# Mutating a helical minibinder against a Herbaspirillum DUF2513 protein

The binding site on the DUF2513 domain-containing protein from Herbaspirillum mixes aromatic and aliphatic side chains with many acidic ones. A binder has to cover the nonpolar surface while leaving the nearby carboxylates either solvated or paired with polar partners. The starting design is a 65-residue minibinder that meets this site with its second and third helices.

Target sequence: MSEREYWMRVISDFYLIGEEDLFFLNDLIGLVSYDENDNFLDKSSEKRIDHAIFLANYLLSTGDFEAGVTVASSAKGVGYVKFDGDIKIYFDLIRKDVRANGLDDFETGFRYWISKIKGRRMNSIPPVSLRDLFEN

Starting binder sequence: MEMTQEEVLELAREELGDNPDKLELFRKAMSLYYRSAIRRGTDIFSPRETDMAINSIEQIRRYFA

The two are predicted to dock like this:
Amino acid sequence: MSEREYWMRVISDFYLIGEEDLFFLNDLIGLVSYDENDNFLDKSSEKRIDHAIFLANYLLSTGDFEAGVTVASSAKGVGYVKFDGDIKIYFDLIRKDVRANGLDDFETGFRYWISKIKGRRMNSIPPVSLRDLFEN
Amino acid sequence: MEMTQEEVLELAREELGDNPDKLELFRKAMSLYYRSAIRRGTDIFSPRETDMAINSIEQIRRYFA
């Protein structure tokens, strides 16, 4: 499968699945860590989070997605709350948690999520490669 | 190495218990990978998808331990 076909499919899946489900930061980190052939890419942890945030920002910049947080504890269970502030603050919170907890922790991987706004459909051809978005 | 969706769900029940909130969180985490497997015409997760599933189960388990 070509890189173009791969990323077109990835973006399309965000629109199809996002109608009823969430995409956690952990999923975004995973997507940017592998190429179209499932080879693990040689990226530093810092680059992985930068690329995952870039993917999140790309999705949010379409106007078709919203950001949220998971509110979870042993005592209170699990809730999913939309973030309704400045998205730059949202990304700063992510970077703070990465610095405090690393990439392999719940507060990084599952606290932050993206969801598709109900009724939104993909209106343009998505980018062929997210490398174009990273490298500009 | 490779696990089926049913084997992954069984592992999640073993590790997280019959807790609806934890199991629903895990199900949401796997939605992208479930769709990918269906697109390939299989209920078998790739090695990458299996690793993501196992890591997700472990992260959820540790957080709520």

All structures and binding outcomes here are computed, and none comes from a measurement. Each trial makes a mutation in the incumbent, the best design so far, and the mutation is carried forward only if it ranks better.

## Trial 1: R27K

R27K is predicted to bind far worse than the starting design. Binder Arg27, on helix 2, forms a salt bridge with target Asp21, whereas lysine finds no lasting contact. The charge is unchanged, so arginine's longer reach or its guanidinium geometry probably matters.

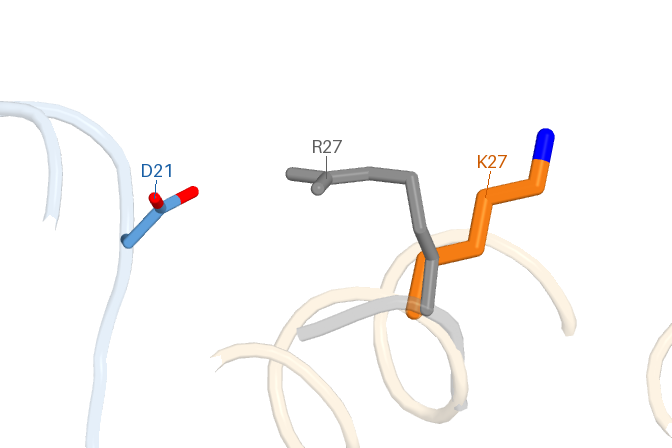
R27K beside target Asp21, with the old side chain in gray, the new one in orange and the target in blue. These views use one predicted model apiece and draw its polar contacts as dashes; the text counts only contacts that most of the models share.

## Trial 2: Q59R

With Q59R, predicted affinity falls sharply. Binder Gln59, on helix 3, rests against target Asp104 and Phe110, but the arginine variant cannot be placed reliably. A cation might seem suited to this acidic neighborhood; its extra length may be hard to accommodate.

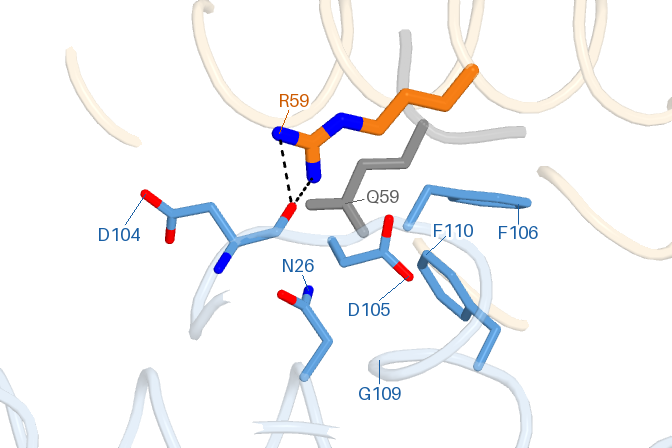
Q59R among target Asn26, Asp104, Asp105 and Phe110.

## Trial 3: M52H

M52H comes out ahead in the prediction and becomes the incumbent. Like methionine, histidine at this helix 3 position lies against target Asn26, and it adds a hydrogen bond to target Asp27. Giving that carboxylate a polar partner plausibly explains the gain. Elsewhere, binder Leu25 reaches target Val78 and binder Ile60 meets target Phe106 and Phe110, while binder Ser31 loses target Asp21.

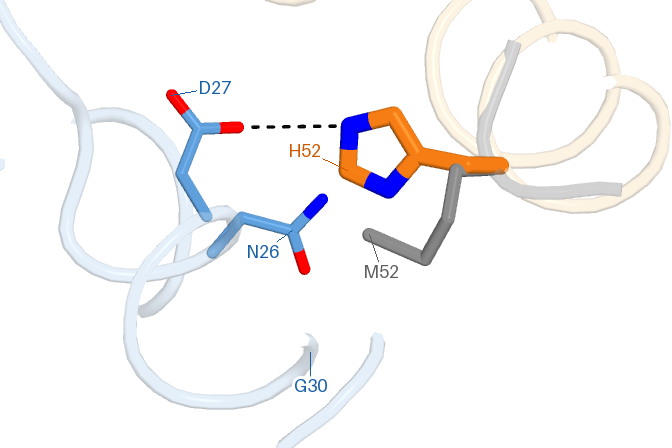
M52H with target Asn26, Asp27 and Gly30.

## Trial 4: A29S

A29S ranks about level with the incumbent and is not kept. On helix 2, alanine and serine both sit against target Phe24 and Phe110. The small hydroxyl appears to fit but picks up no new partner.

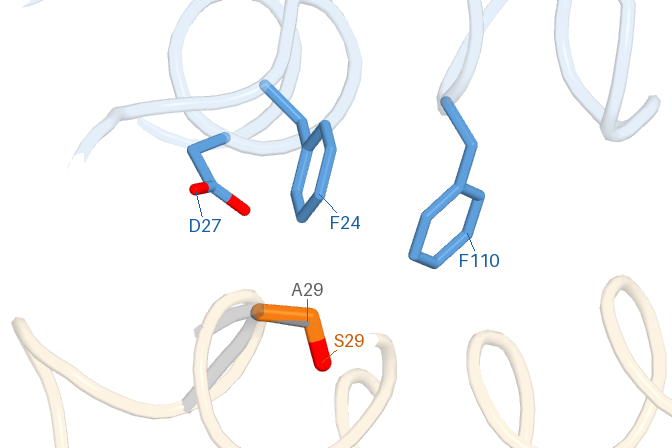
A29S beside target Phe24, Asp27 and Phe110.

## Trial 5: Q59W

By the model, Q59W is far less likely to bind. The incumbent's Gln59 fits against target Asp104, Asp105 and Phe110, and with tryptophan no dependable binding arrangement emerges. The indole may be too bulky, although an uncertain structure cannot establish a clash.

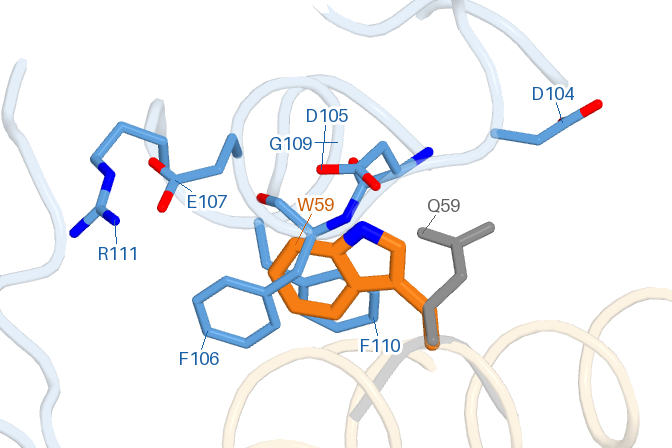
Q59W laid onto the earlier design's pose, near target Asp104, Asp105, Phe106 and Phe110.

## Trial 6: Y63D

Y63D ranks far worse. Binder Tyr63, on helix 3, contacts target Ala72, Phe106 and Glu107, and hydrogen-bonds to the target's Arg111 and Ala72 backbone. The aspartate variant has no trustworthy placement. Likely causes are the lost ring and a new negative charge near target Glu107.

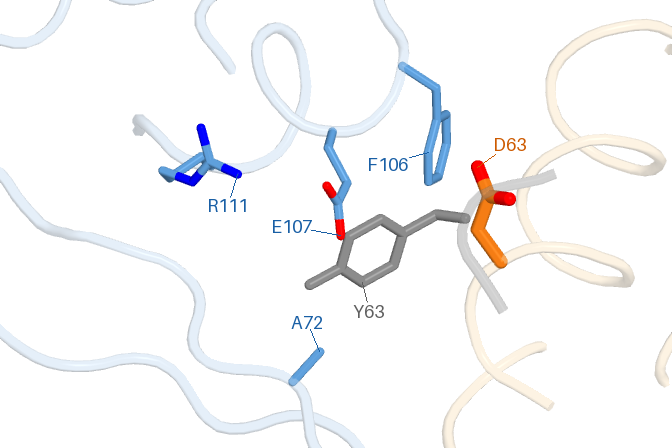
Y63D with target Ala72, Phe106, Glu107 and Arg111.

## Trial 7: Q59L

Q59L comes out behind in the prediction. Leucine retains glutamine's contacts with target Asp104, Asp105 and Phe110, but puts a nonpolar tip beside the carboxylates, which may favor an amide. Among other shifts, binder Leu25 loses target Val78 and binder Ser56 loses target Phe110, although binder Asn55 gains a hydrogen bond to target Asp104.

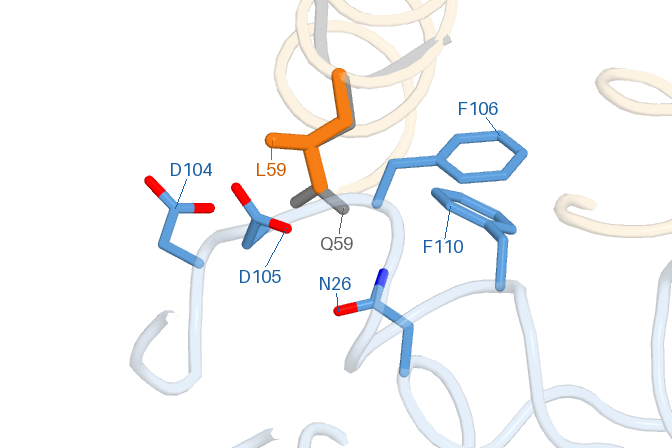
Q59L near target Asp104, Asp105 and Phe110.

## Trial 8: R39Y

Predicted affinity falls with R39Y. Binder Arg39, on helix 2, forms a salt bridge with target Asp13 while lying against the like-charged target Arg9. Tyrosine removes that repulsion and both touches and hydrogen-bonds to Asp13, but these neutral contacts seem an incomplete substitute for an ion pair.

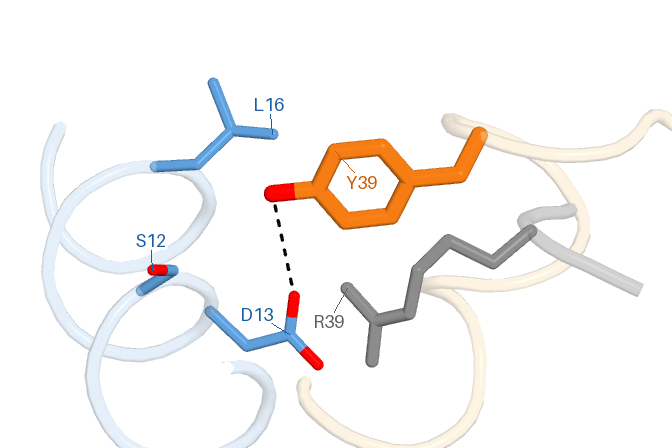
R39Y near target Ser12, Asp13 and Leu16, with the old binder laid onto the new pose.

## Trial 9: R35W

R35W leaves predicted binding about unchanged, so the incumbent stands. Binder Arg35, on helix 2, pairs with target Asp13 and lies along target Leu16 and Ile17. Tryptophan keeps only the nonpolar contacts. Either this salt bridge contributes little or the broad ring compensates for its loss.

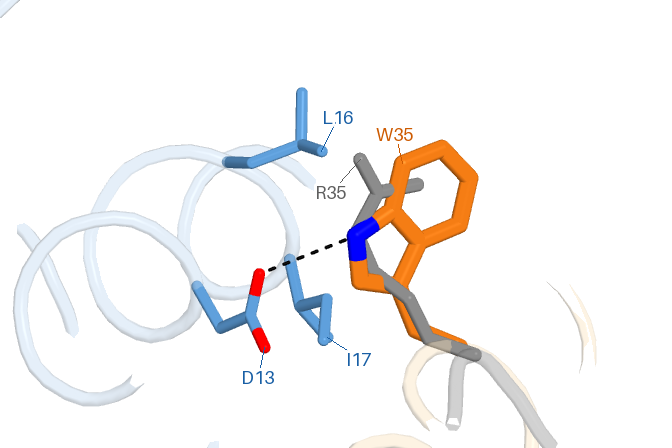
R35W with target Asp13, Leu16 and Ile17.

## Trial 10: A29F

The A29F variant is predicted to bind far worse. Phenylalanine keeps alanine's contacts with target Phe24 and Phe110 and adds target Phe106. However, binder Leu25 shifts from target Phe24 and Val78 to Phe110, and binder Asp21 also loses target Val78. The large ring probably disturbs packing that a small residue allows.

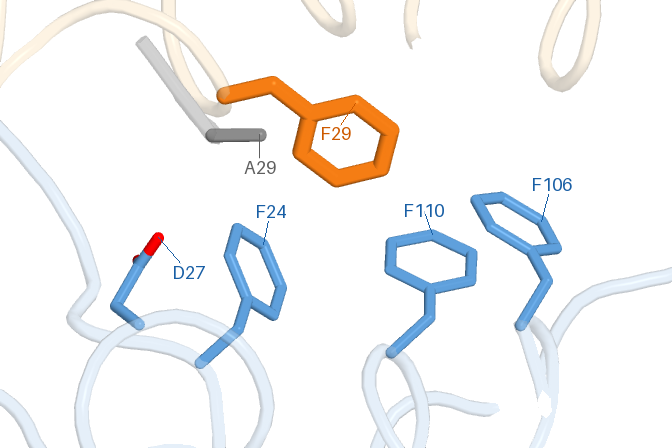
A29F among target Phe24, Phe106 and Phe110.

## Trial 11: R27G

R27G comes out far behind in the prediction. Glycine has no side chain to replace arginine's salt bridge with target Asp21, and binder Lys28 loses its bridge to the same residue. New hydrogen bonds from binder Lys28 and Arg35 to the target backbone apparently do not compensate. Glycine may also destabilize the helix.

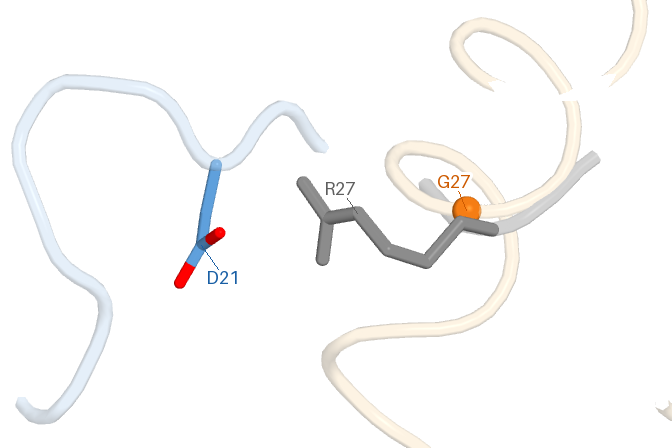
R27G beside target Asp21.

## Trial 12: Q59K

Q59K ranks far worse. Lysine still touches target Asp104 and Phe110 and hydrogen-bonds to target Asn26, but gives up target Asp105. Binder Leu25, Ser56 and Ile60 lose contact with target Val78, Phe110 and Phe106, respectively. Together, the substitutions at position 59 suggest a preference for a neutral, polar side chain of moderate size.

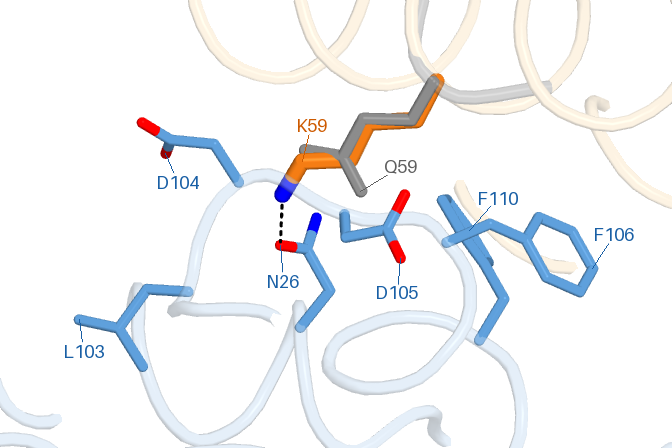
Q59K with target Asn26, Asp104, Asp105 and Phe110.

## Trial 13: F64K

F64K makes the design far less likely to bind, by the model. Binder Phe64, on helix 3, covers target Ala72, Ser73 and Phe106, while the lysine variant's position on the target is uncertain. A flexible, charged chain is presumably a poor replacement for a ring on this largely nonpolar patch.

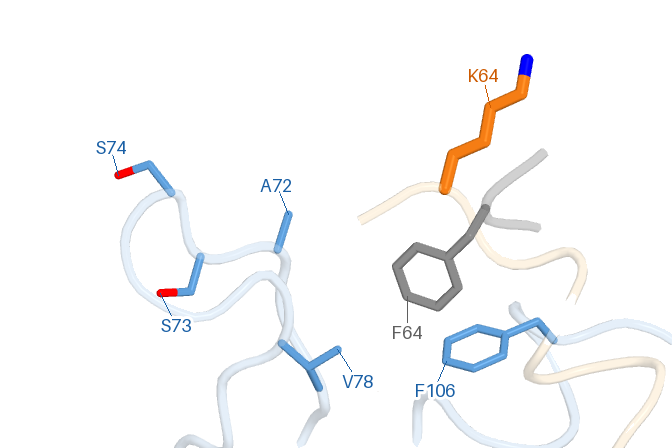
F64K near target Ala72, Ser73, Val78 and Phe106.

## Trial 14: S36M

Predicted affinity rises with S36M, which joins M52H in the incumbent. Neither serine nor methionine at this helix 2 position touches the target consistently, so direct contacts do not explain the result. The effect may be indirect: binder Leu32 now meets target Asp13, binder Arg48 rests against target Asp38, and binder Asn55 hydrogen-bonds to target Asp104.

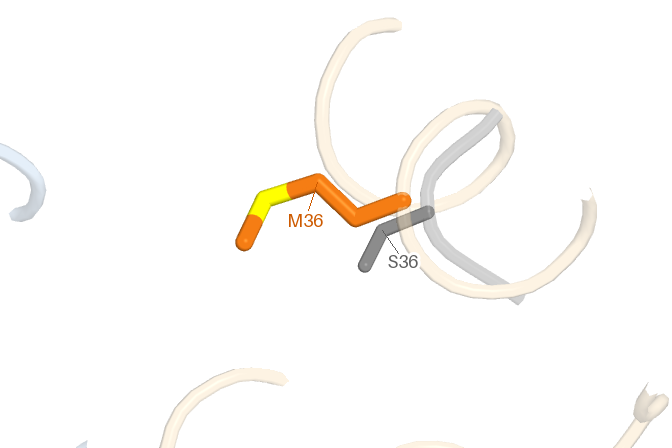
S36M, with no target residue close enough to be drawn.

## Trial 15: P47N

P47N is predicted to bind better and is carried forward with S36M/M52H. Binder Pro47, at the start of helix 3, has no stable target contact, whereas asparagine hydrogen-bonds through its backbone to target Asp38. Proline lacks a backbone NH, so the gain may come from restoring that donor rather than from the new side chain.

Binder Ser46 also gains a hydrogen bond to target Asp38, as binder Arg48 loses its salt bridge there. On helix 2, binder Tyr33 and Met36 now reach target Asp27 and Leu31, respectively.

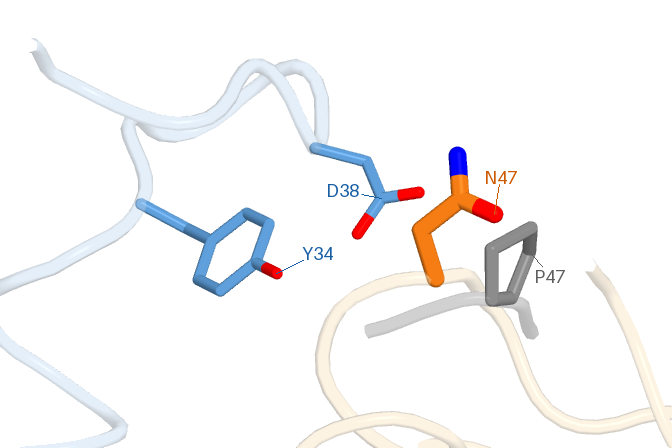
P47N with target Tyr34 and Asp38.

## Trial 16: A29S

In the updated incumbent, A29S again makes little difference to predicted affinity and is left out. Serine preserves alanine's contacts with target Phe24 and Phe110, supporting the inference that small size matters more here than polarity.

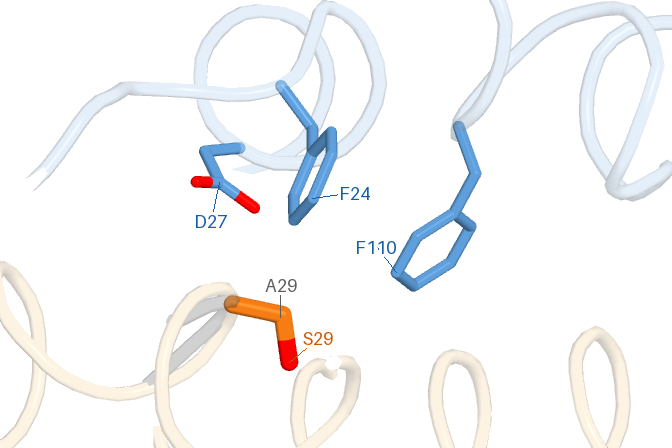
A29S near target Phe24, Asp27 and Phe110.

## Trial 17: Y63F

Y63F comes out about even in the prediction, and tyrosine stays. Phenylalanine loses the hydrogen bond to the target's Ala72 backbone but still lies against target Ala72, Phe106 and Glu107. Set beside Y63D, this points to the ring as the important feature and the hydroxyl as dispensable.

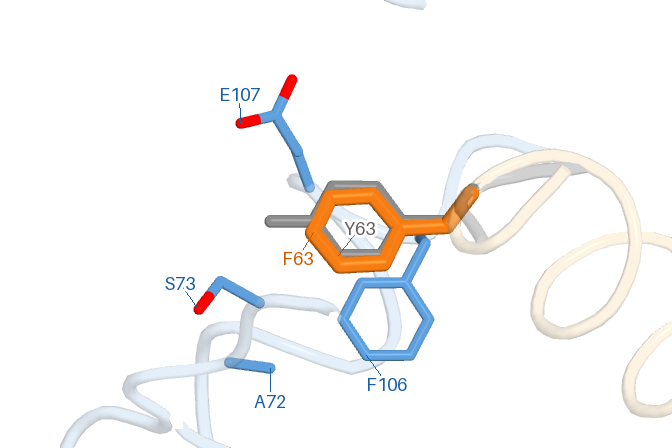
Y63F with target Ala72, Ser73, Phe106 and Glu107.

## Trial 18: R48M

R48M ranks about the same and is not adopted. Binder Arg48, on helix 3, contacts target Tyr6 and Tyr34 and hydrogen-bonds to the target's Tyr6 and Asp35 backbone. Methionine instead lies against target Leu31 and Tyr34, and the backbone hydrogen bond to target Asp38 survives. Nonpolar packing may offset the lost polar contacts.

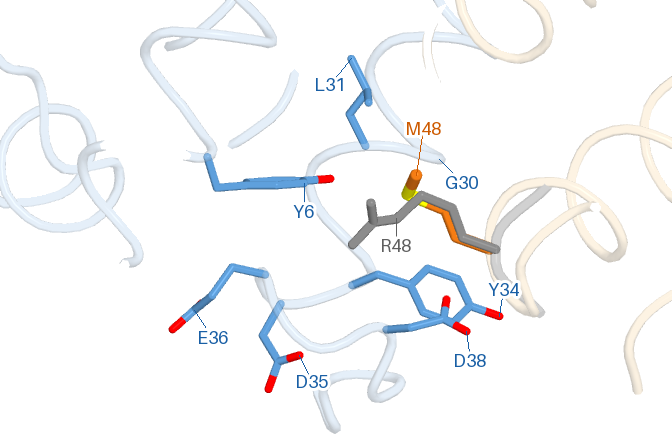
R48M among target Tyr6, Leu31, Tyr34, Asp35 and Asp38.

## Trial 19: R39E

Predicted affinity holds roughly steady with R39E, leaving the incumbent in place. Arginine pairs with target Asp13 while close to target Arg9; glutamate pairs with Arg9 while close to Asp13. Each charge thus meets both attraction and repulsion, which may explain why reversal is tolerated although neutral tyrosine, with no salt bridge, ranks worse.

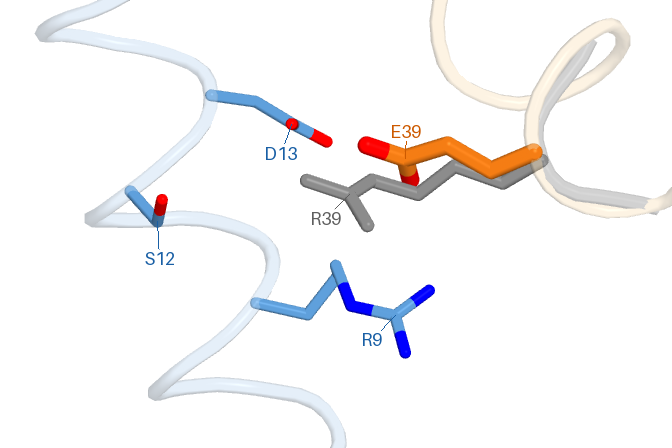
R39E with target Arg9, Ser12 and Asp13.

## The final design: S36M/P47N/M52H

The best design overall carries S36M/P47N/M52H. It ranks far better than the starting design, and its interface is predicted with confidence.

Final binder sequence: MEMTQEEVLELAREELGDNPDKLELFRKAMSLYYRMAIRRGTDIFSNRETDHAINSIEQIRRYFA

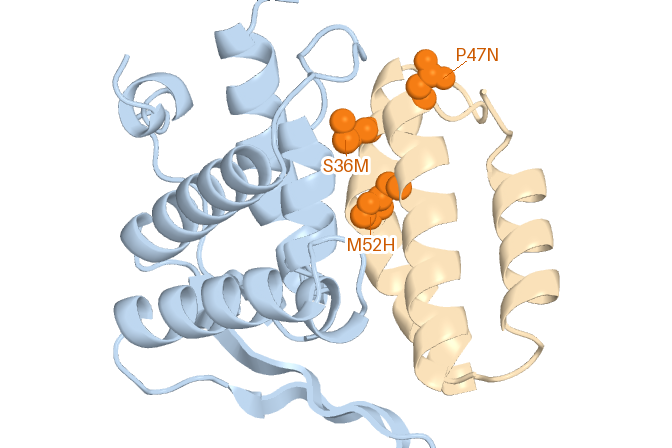
The whole final complex, with the target in pale blue, the binder in pale orange and the S36M/P47N/M52H side chains as orange spheres.

## What the predictions favor

The predictions favor close packing over target Phe24, Phe106 and Phe110. Binder Leu25 and Ile60 contribute aliphatic contacts, though neither is varied here. Binder position 29 suits a small residue, alanine or serine, while position 63 suits tyrosine or phenylalanine and position 64 favors phenylalanine over lysine.

Around this core, the target's carboxylates appear to reward well-placed partners: binder Arg27 for target Asp21, binder His52 for target Asp27, binder Gln59 beside target Asp104 and Asp105, and a free backbone NH at binder position 47 for target Asp38. Methionine is favored over serine at binder position 36, possibly indirectly. The binder has more freedom at position 35, which accepts tryptophan, at 48, which accepts methionine, and at 39, which accepts either charge.

The changes to avoid in the binder, by the model, are shortening Arg27, adding a large ring at position 29, putting tyrosine at 39, exchanging the rings at 63 or 64 for charged side chains, and making position 59 cationic, bulky or nonpolar. Although the site is acidic, the predictions favor fit and hydrogen-bond geometry over positive charge alone.